Mutations in a minibinder against a winged helix-turn-helix regulator

The target was a winged helix-turn-helix transcriptional regulator from Pseudomonadota.

Target sequence: MRKRKIIGCVDEHGELHQGIPVFCRTKIHSPYGENWMQINQHFLEEFAARRDVGLEVYRVFMYLNARLDFHNIIRVPQVEIAKALGMRAPNVSRAVKKLVDLGILIPGPVASAWRLNPQAGWKGKVVDLREAQRQRLEIVK

Starting binder, 63 residues: EDEKLSEKERKFLLAAFRFLFANGLKNVSKEELKKFLEFQGKILKLTDEEVEKFYDIFKPVVQ

Folding the sequences together gives this model.
Amino acid sequence: MRKRKIIGCVDEHGELHQGIPVFCRTKIHSPYGENWMQINQHFLEEFAARRDVGLEVYRVFMYLNARLDFHNIIRVPQVEIAKALGMRAPNVSRAVKKLVDLGILIPGPVASAWRLNPQAGWKGKVVDLREAQRQRLEIVK
Amino acid sequence: EDEKLSEKERKFLLAAFRFLFANGLKNVSKEELKKFLEFQGKILKLTDEEVEKFYDIFKPVVQ
Repeated sequence: MRKRKIIGCVDEHGELHQGIPVFCRTKIHSPYGENWMQINQHFLEEFAARRDVGLEVYRVFMYLNARLDFHNIIRVPQVEIAKALGMRAPNVSRAVKKLVDLGILIPGPVASAWRLNPQAGWKGKVVDLREAQRQRLEIVK
Repeated sequence: EDEKLSEKERKFLLAAFRFLFANGLKNVSKEELKKFLEFQGKILKLTDEEVEKFYDIFKPVVQ
């Protein structure tokens, strides 16, 4: 099995440090298949800097993005989140509500699903991304 | 009562986010994640305890 090589790390100023992975660039196309998605780098910087967001919210955010389905759909039940992260159910519910209140999660196609706001990231056909972004769905600054 | 993060921890968090997204989220092994966090933690002058805390936090995200 091939080992992936860590080649650089980027600090808060965008400077590459040897032996650390490179910045993930925003891409219009994602030919990398399963487990990959496009993330908006500007969104990520602002989200990580929010002083009204705590650790549990960041944990849930990354768990959900790691399990993002095609068309930006998130079908992960809260009980699964709680089990995987070792979090109590009320804290999971509060974290999900925070992500919804910030506009990072928006209503999905059915009541049991969420959708990732296309302004945060994308997993889907490139043609569909342009249409999704026309809807002016804003993430709370 | 969600835990608030210091500025140093927020910089570490952002670095961890970028690493995971750049390397395919669940495609990252636990060993690769730990090596990255240890290296990044030294740059940002986190204690071994702080680094281990963030490893435990992100471990369920990866393979």

All structures and outcomes described here were computed, and none was measured in an experiment.

In the first step, L5->R + K11->H + Q40->E was predicted to weaken the interaction greatly. Binder L5 had rested against target L55 and Y58, while K11 and Q40 had no stable contacts. The variant could not be placed reliably on the target. Putting a charge on a hydrophobic contact was a plausible cause, though it was not tested alone here. The starting design remained the incumbent.

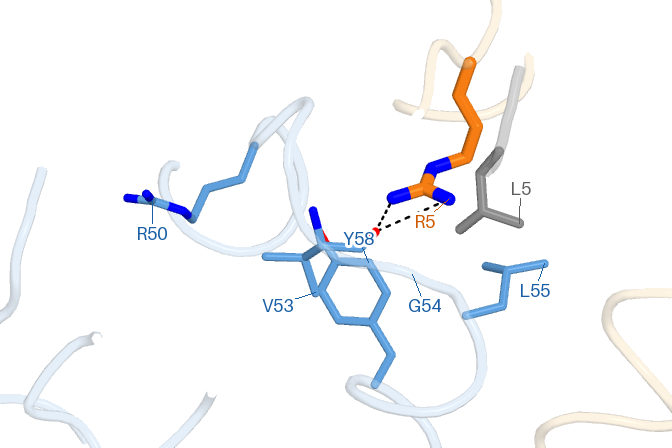
L5->R near target L55 and Y58, with the old side chain in gray, the new one in orange and target residues in blue. Here and below, any dashes link polar atoms that lie close in one sampled model; the description keeps to bonds found in a majority of the models.

For N23->Q + Q40->H + V61->L, the predicted verdict on binding was strongly unfavorable. In the binder's third helix, L61 met target M62 and Y63 as valine had, but nearby F58 lost target M62. Binder position 23 still only grazed target W36, and position 40 stayed clear. The longer leucine may have disturbed its neighbor, but these small shifts did not explain so large a drop.

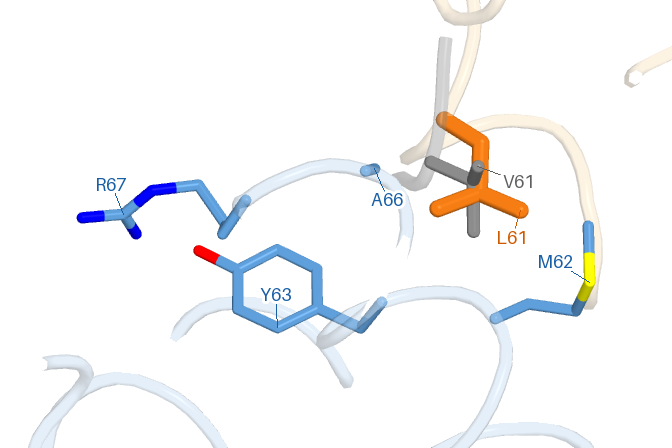
V61->L beside target M62, Y63, A66 and R67.

With L20->E + F39->Y + P60->E, binding was expected to fall far below the incumbent's. Binder L20 had covered target M62, P60 had leaned on target L85, and F39 had no lasting contact. No dependable pose emerged. Carboxylates are poor partners for methionine and leucine, so either glutamate could have been responsible.

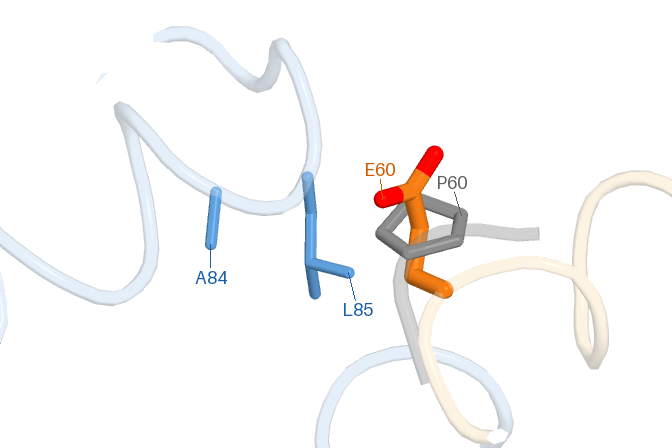
P60->E near target A84 and L85.

The model estimated that D2->L + F39->L + K53->V sharply diminished binding. Binder D2, in the N-terminal loop, had hydrogen-bonded to the backbone of target L55, E56 and V57, a job that a leucine side chain cannot do. Binder K53 had only brushed target L55. The variant found no reliable placement, probably for want of that polar anchor, although the other mutations could have contributed.

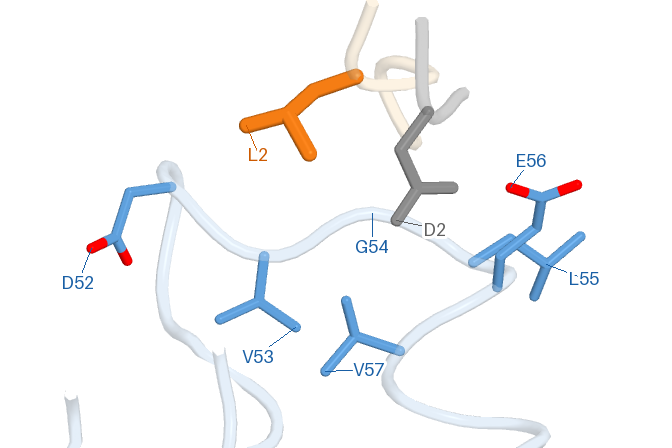
D2->L beside the target stretch from D52 to V57.

Were the binder to take on L14->S + E32->T + I43->R, the predicted result would be a large loss of binding. Again the pose was uncertain. Only L14, in the binder's first helix, had held steady contacts, with target L44, E45 and A48. A small polar serine would likely leave that surface uncovered, while the other two mutations might have affected the binder's fold.

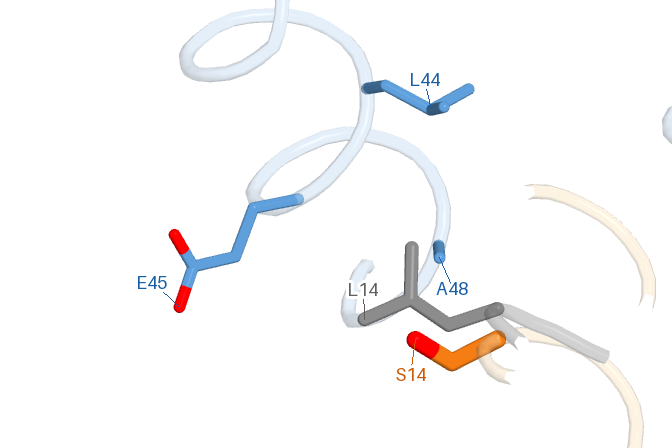
L14->S facing target L44, E45 and A48.

The R18->V + A22->M + N23->Q variant looked like a far worse binder than the incumbent in the prediction. Valine gave up the salt bridge from binder R18 to target E45. The pose shifted: binder M22 reached target V22, Q23 hydrogen-bonded to target R4, and L25 left target M37. The new contacts apparently did not make up for the old arrangement.

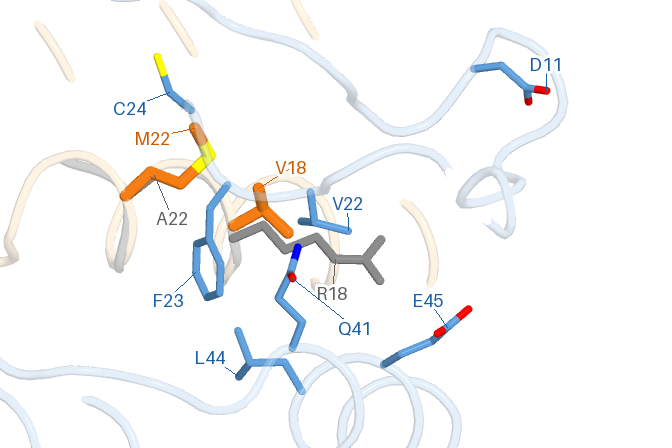
R18->V + A22->M with target V22, F23, Q41, L44 and E45.

In the D2->E variant, the modelled interaction was greatly weakened. The charge was unchanged, but the hydrogen bonds to the backbone of target L55, E56 and V57 gave way to a bond with the backbone of G54. Target E56 and V57 lie at the start of a helix, where exposed amides suit a short acceptor such as aspartate. One extra methylene seemed enough to spoil that fit. The starting design was still the incumbent.

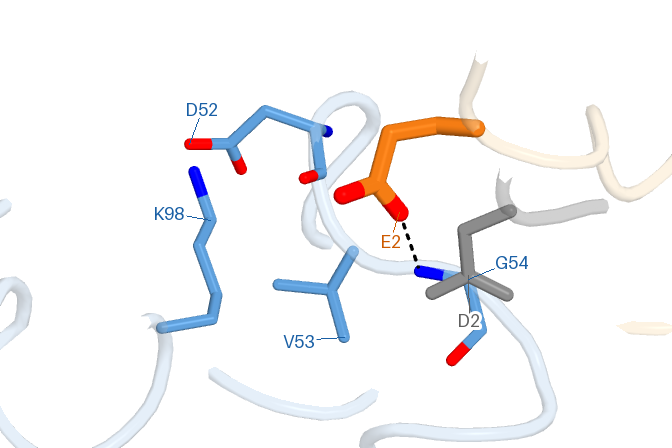
D2->E near target D52, V53 and G54, with the old binder laid onto the new pose.

Looking at K4->M + R18->K + L25->F, the predicted binding verdict was favorable. Binder K4 had hardly reached target R51, whereas M4 lay against target V53 and G54. K18 kept the salt bridge to target E45. In the loop after the first helix, F25 traded leucine's contact with target M37 for M62 and N65, while keeping A66. Added nonpolar coverage may have helped, but no mutation could be credited individually. All three were carried forward in the new incumbent.

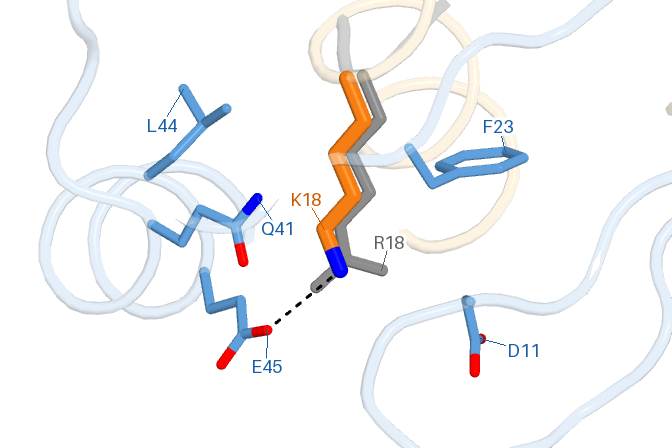
R18->K near target Q41, L44 and E45.

Once L5->I + R10->T + L13->K was considered, binding was expected to decrease steeply relative to the incumbent. Binder R10 had hydrogen-bonded to the backbone of target A48, R50 and V53 and to Y58, and binder L5 and L13 had also touched that tyrosine. The model could not settle on a pose. Threonine is probably too short for arginine's network, but three partners of target Y58 had changed together.

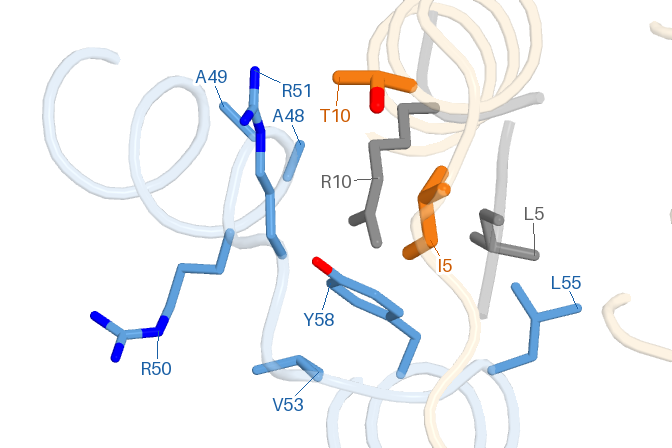
R10->T + L5->I near target A48, R50, V53, L55 and Y58.

The model estimated that I57->A boosted binding. In the binder's third helix, alanine kept isoleucine's contacts with target L55 and R59 and added a hydrogen bond from its own backbone to R59. Elsewhere, binder M4 gained target D52, L13 gained A48 and F17 gained F61, while L5 lost L55. The smaller side chain may have let the binder settle closer. This variant became the incumbent.

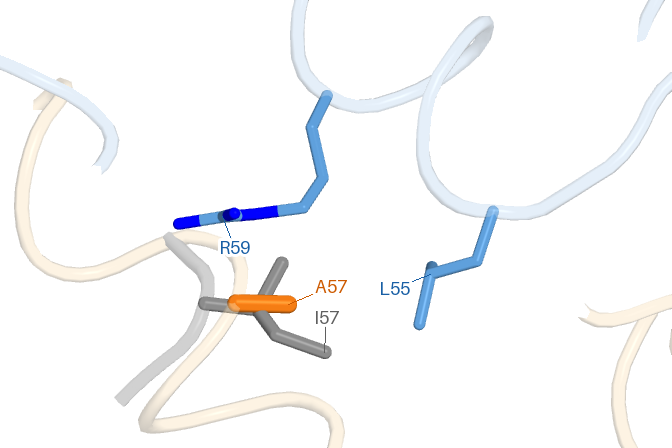
I57->A beside target L55 and R59.

Introducing L44->H was predicted to leave binding essentially unchanged. Neither side chain, in the binder's second helix, had a stable target contact. Binder L13 lost target A48 and Y58, F17 lost F61, and F54 gained L55, all with little apparent consequence. The incumbent was kept.

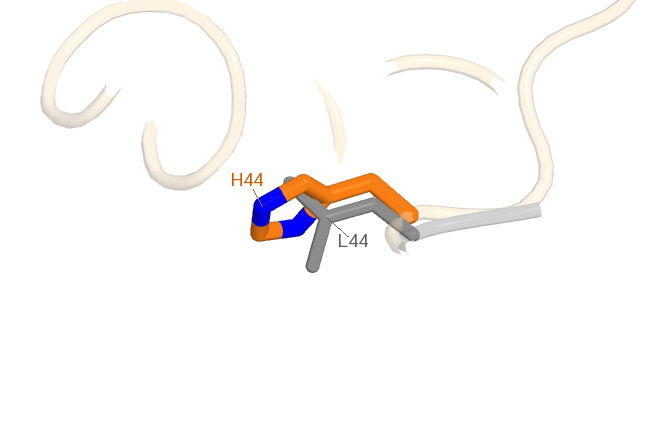
L44->H, with no target residue close enough to be drawn.

The V62->I variant looked, in the model, neither better nor worse than the incumbent. This position in the binder's C-terminal loop stayed off the target. The backbones of binder V61 and Q63 gained hydrogen bonds to target R67, but binder K26 came near that same positive charge and K53 lost target L55. These changes may have offset each other, and the mutation was not retained.

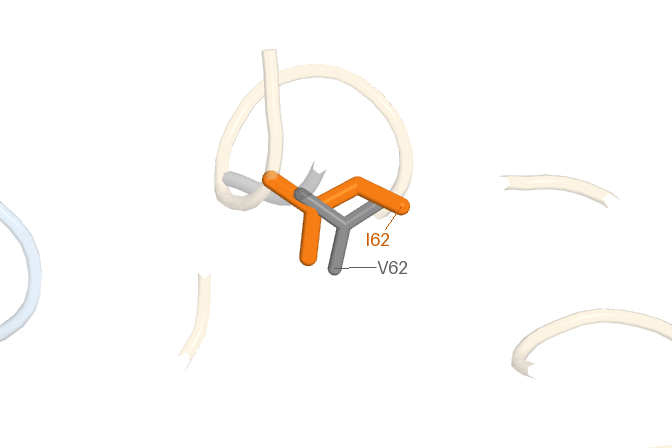
V62->I, with no target residue near enough to be shown.

In the D2->E + R10->L + L14->V variant, the predicted interaction was much weaker. Binder E2 again bonded to the backbone of target G54 in place of aspartate's partners. L10 touched target Y58 but made none of arginine's hydrogen bonds, and V14 only skimmed target E45 and A48. Since D2->E had been costly alone, the separate costs of the other two remained unknown.

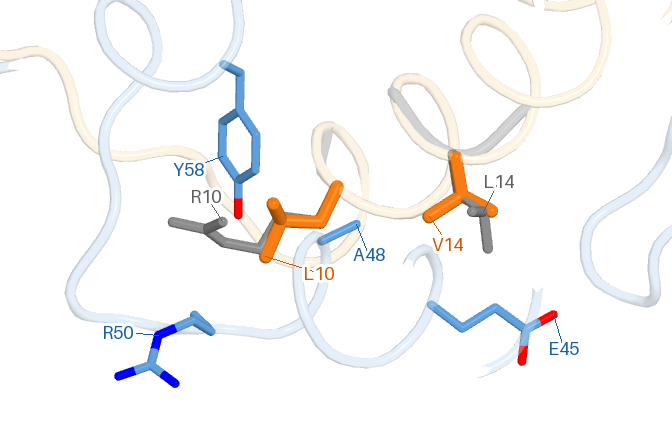
R10->L + L14->V near target E45, A48, R50 and Y58, with the old binder laid onto the new pose.

For E3->F + F17->W + F58->S, the computed verdict was strongly unfavorable. Binder W17 added target F47 and A48 to phenylalanine's contacts with L44, Y58, F61 and M62. However, S58 lost the hold that binder F58 had on target L55, Y58, R59 and M62. F3 lost the backbone-to-backbone hydrogen bond with target L55, and binder D2 lost its bonds to L55 and E56. Those losses could have masked any benefit from tryptophan, or its bulk could have added to them.

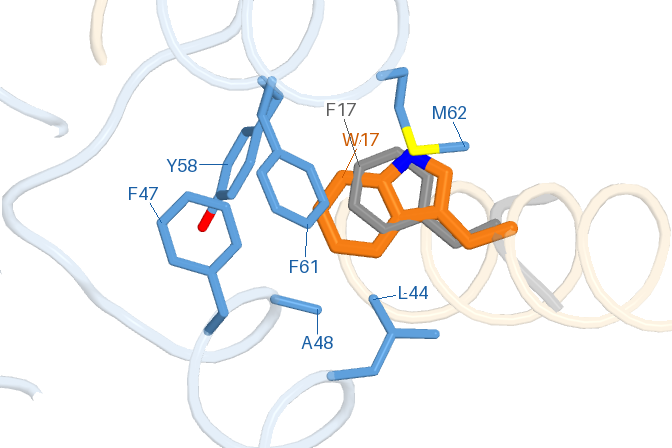
F17->W among target L44, F47, A48, Y58, F61 and M62.

With V51->I, binding was expected to stay level with the incumbent. This position in the binder's third helix made no steady target contact with either side chain, so the extra carbon presumably had little to act on. It was not carried forward.

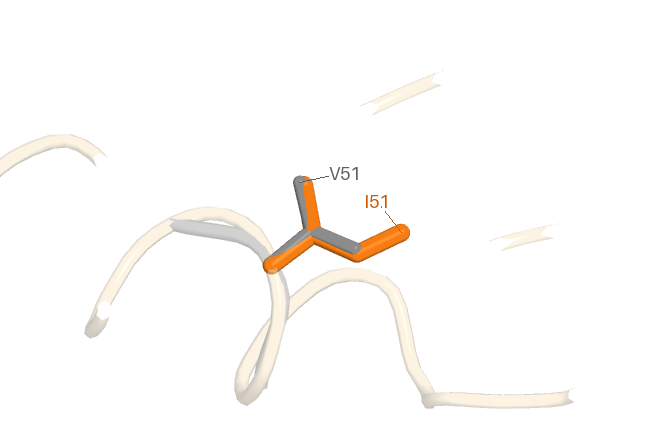
V51->I, with the old binder laid onto the new pose and no target residue close enough to be drawn.

The model estimated that I43->L did not appreciably change binding. The swap exchanged similar hydrophobic side chains in the binder's second helix, and neither engaged the target consistently. The incumbent stood.

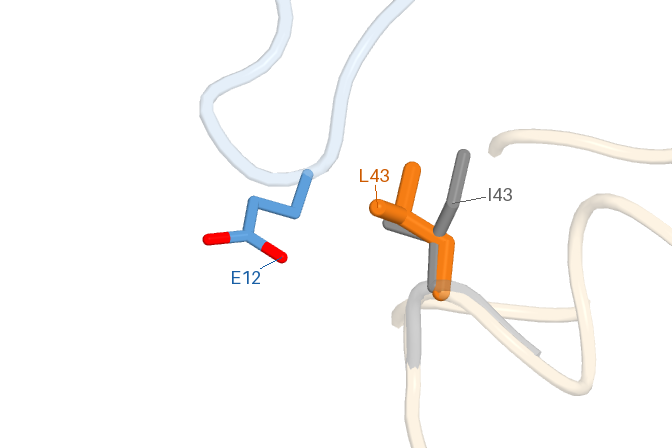
I43->L with target E12, the old binder laid onto the new pose.

Were the binder to take on L5->K, the predicted result would be a large loss of binding. Lysine kept leucine's contact with target Y58 and added hydrogen bonds to it and to the backbone of R50 and V53. Those were already partners of binder R10, so the mutation crowded a second positive charge into the site. Binder D2 also lost its bonds to the backbone of target L55 and E56. A charged residue here probably unsettled the N-terminal loop, which would also fit the earlier result with arginine.

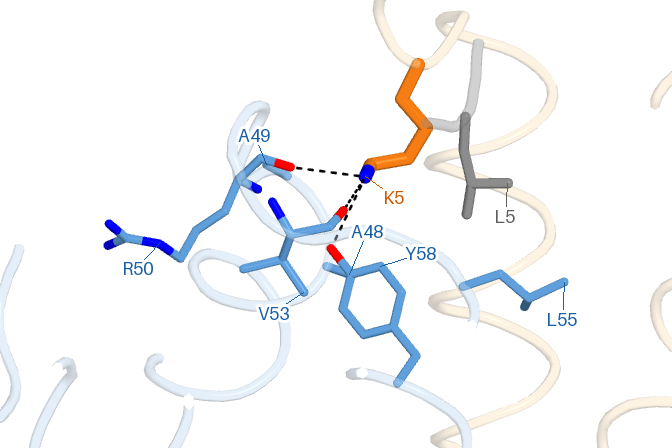
L5->K near target A48, R50, V53, L55 and Y58.

The best design overall carried K4->M + R18->K + L25->F + I57->A. It was predicted to bind better than the start, with a confidently modelled interface.

Final binder: EDEMLSEKERKFLLAAFKFLFANGFKNVSKEELKKFLEFQGKILKLTDEEVEKFYDAFKPVVQ

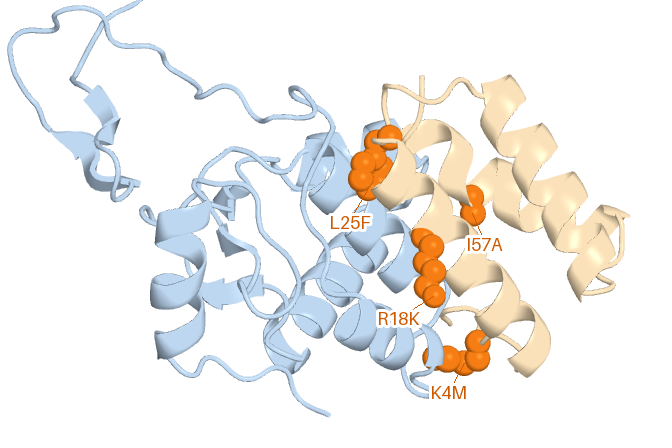
The final complex, with the target in pale blue, the binder in pale orange and side chains that differ from the start as orange spheres.

The predictions favored a binder that covered the target's hydrophobic face around L44, L55, Y58, F61 and M62 and secured its edge with well-fitted polar contacts. In the best design, binder L13, L14, F17, L20, F21 and F58 supplied most of that cover, with P60 and V61 reaching target L85 and Y63. The polar anchors were D2 on the backbone of target L55 to V57, R10 on the backbone of A48, R50 and V53, and a basic residue at binder position 18 facing target E45.

Single mutations gave the firmest guidance, favoring aspartate over glutamate at binder position 2, leucine over lysine at 5, and alanine over isoleucine at 57. M4 and F25 were supported only as a group with K18. Less certainly, the predictions argued against shortening R10 or putting polar side chains at binder positions 13, 14, 20, 58 and 60, and the swaps tried at 43, 44, 51 and 62 offered nothing alone. New contacts did not raise predicted binding in any variant that also lost D2's backbone hydrogen bonds.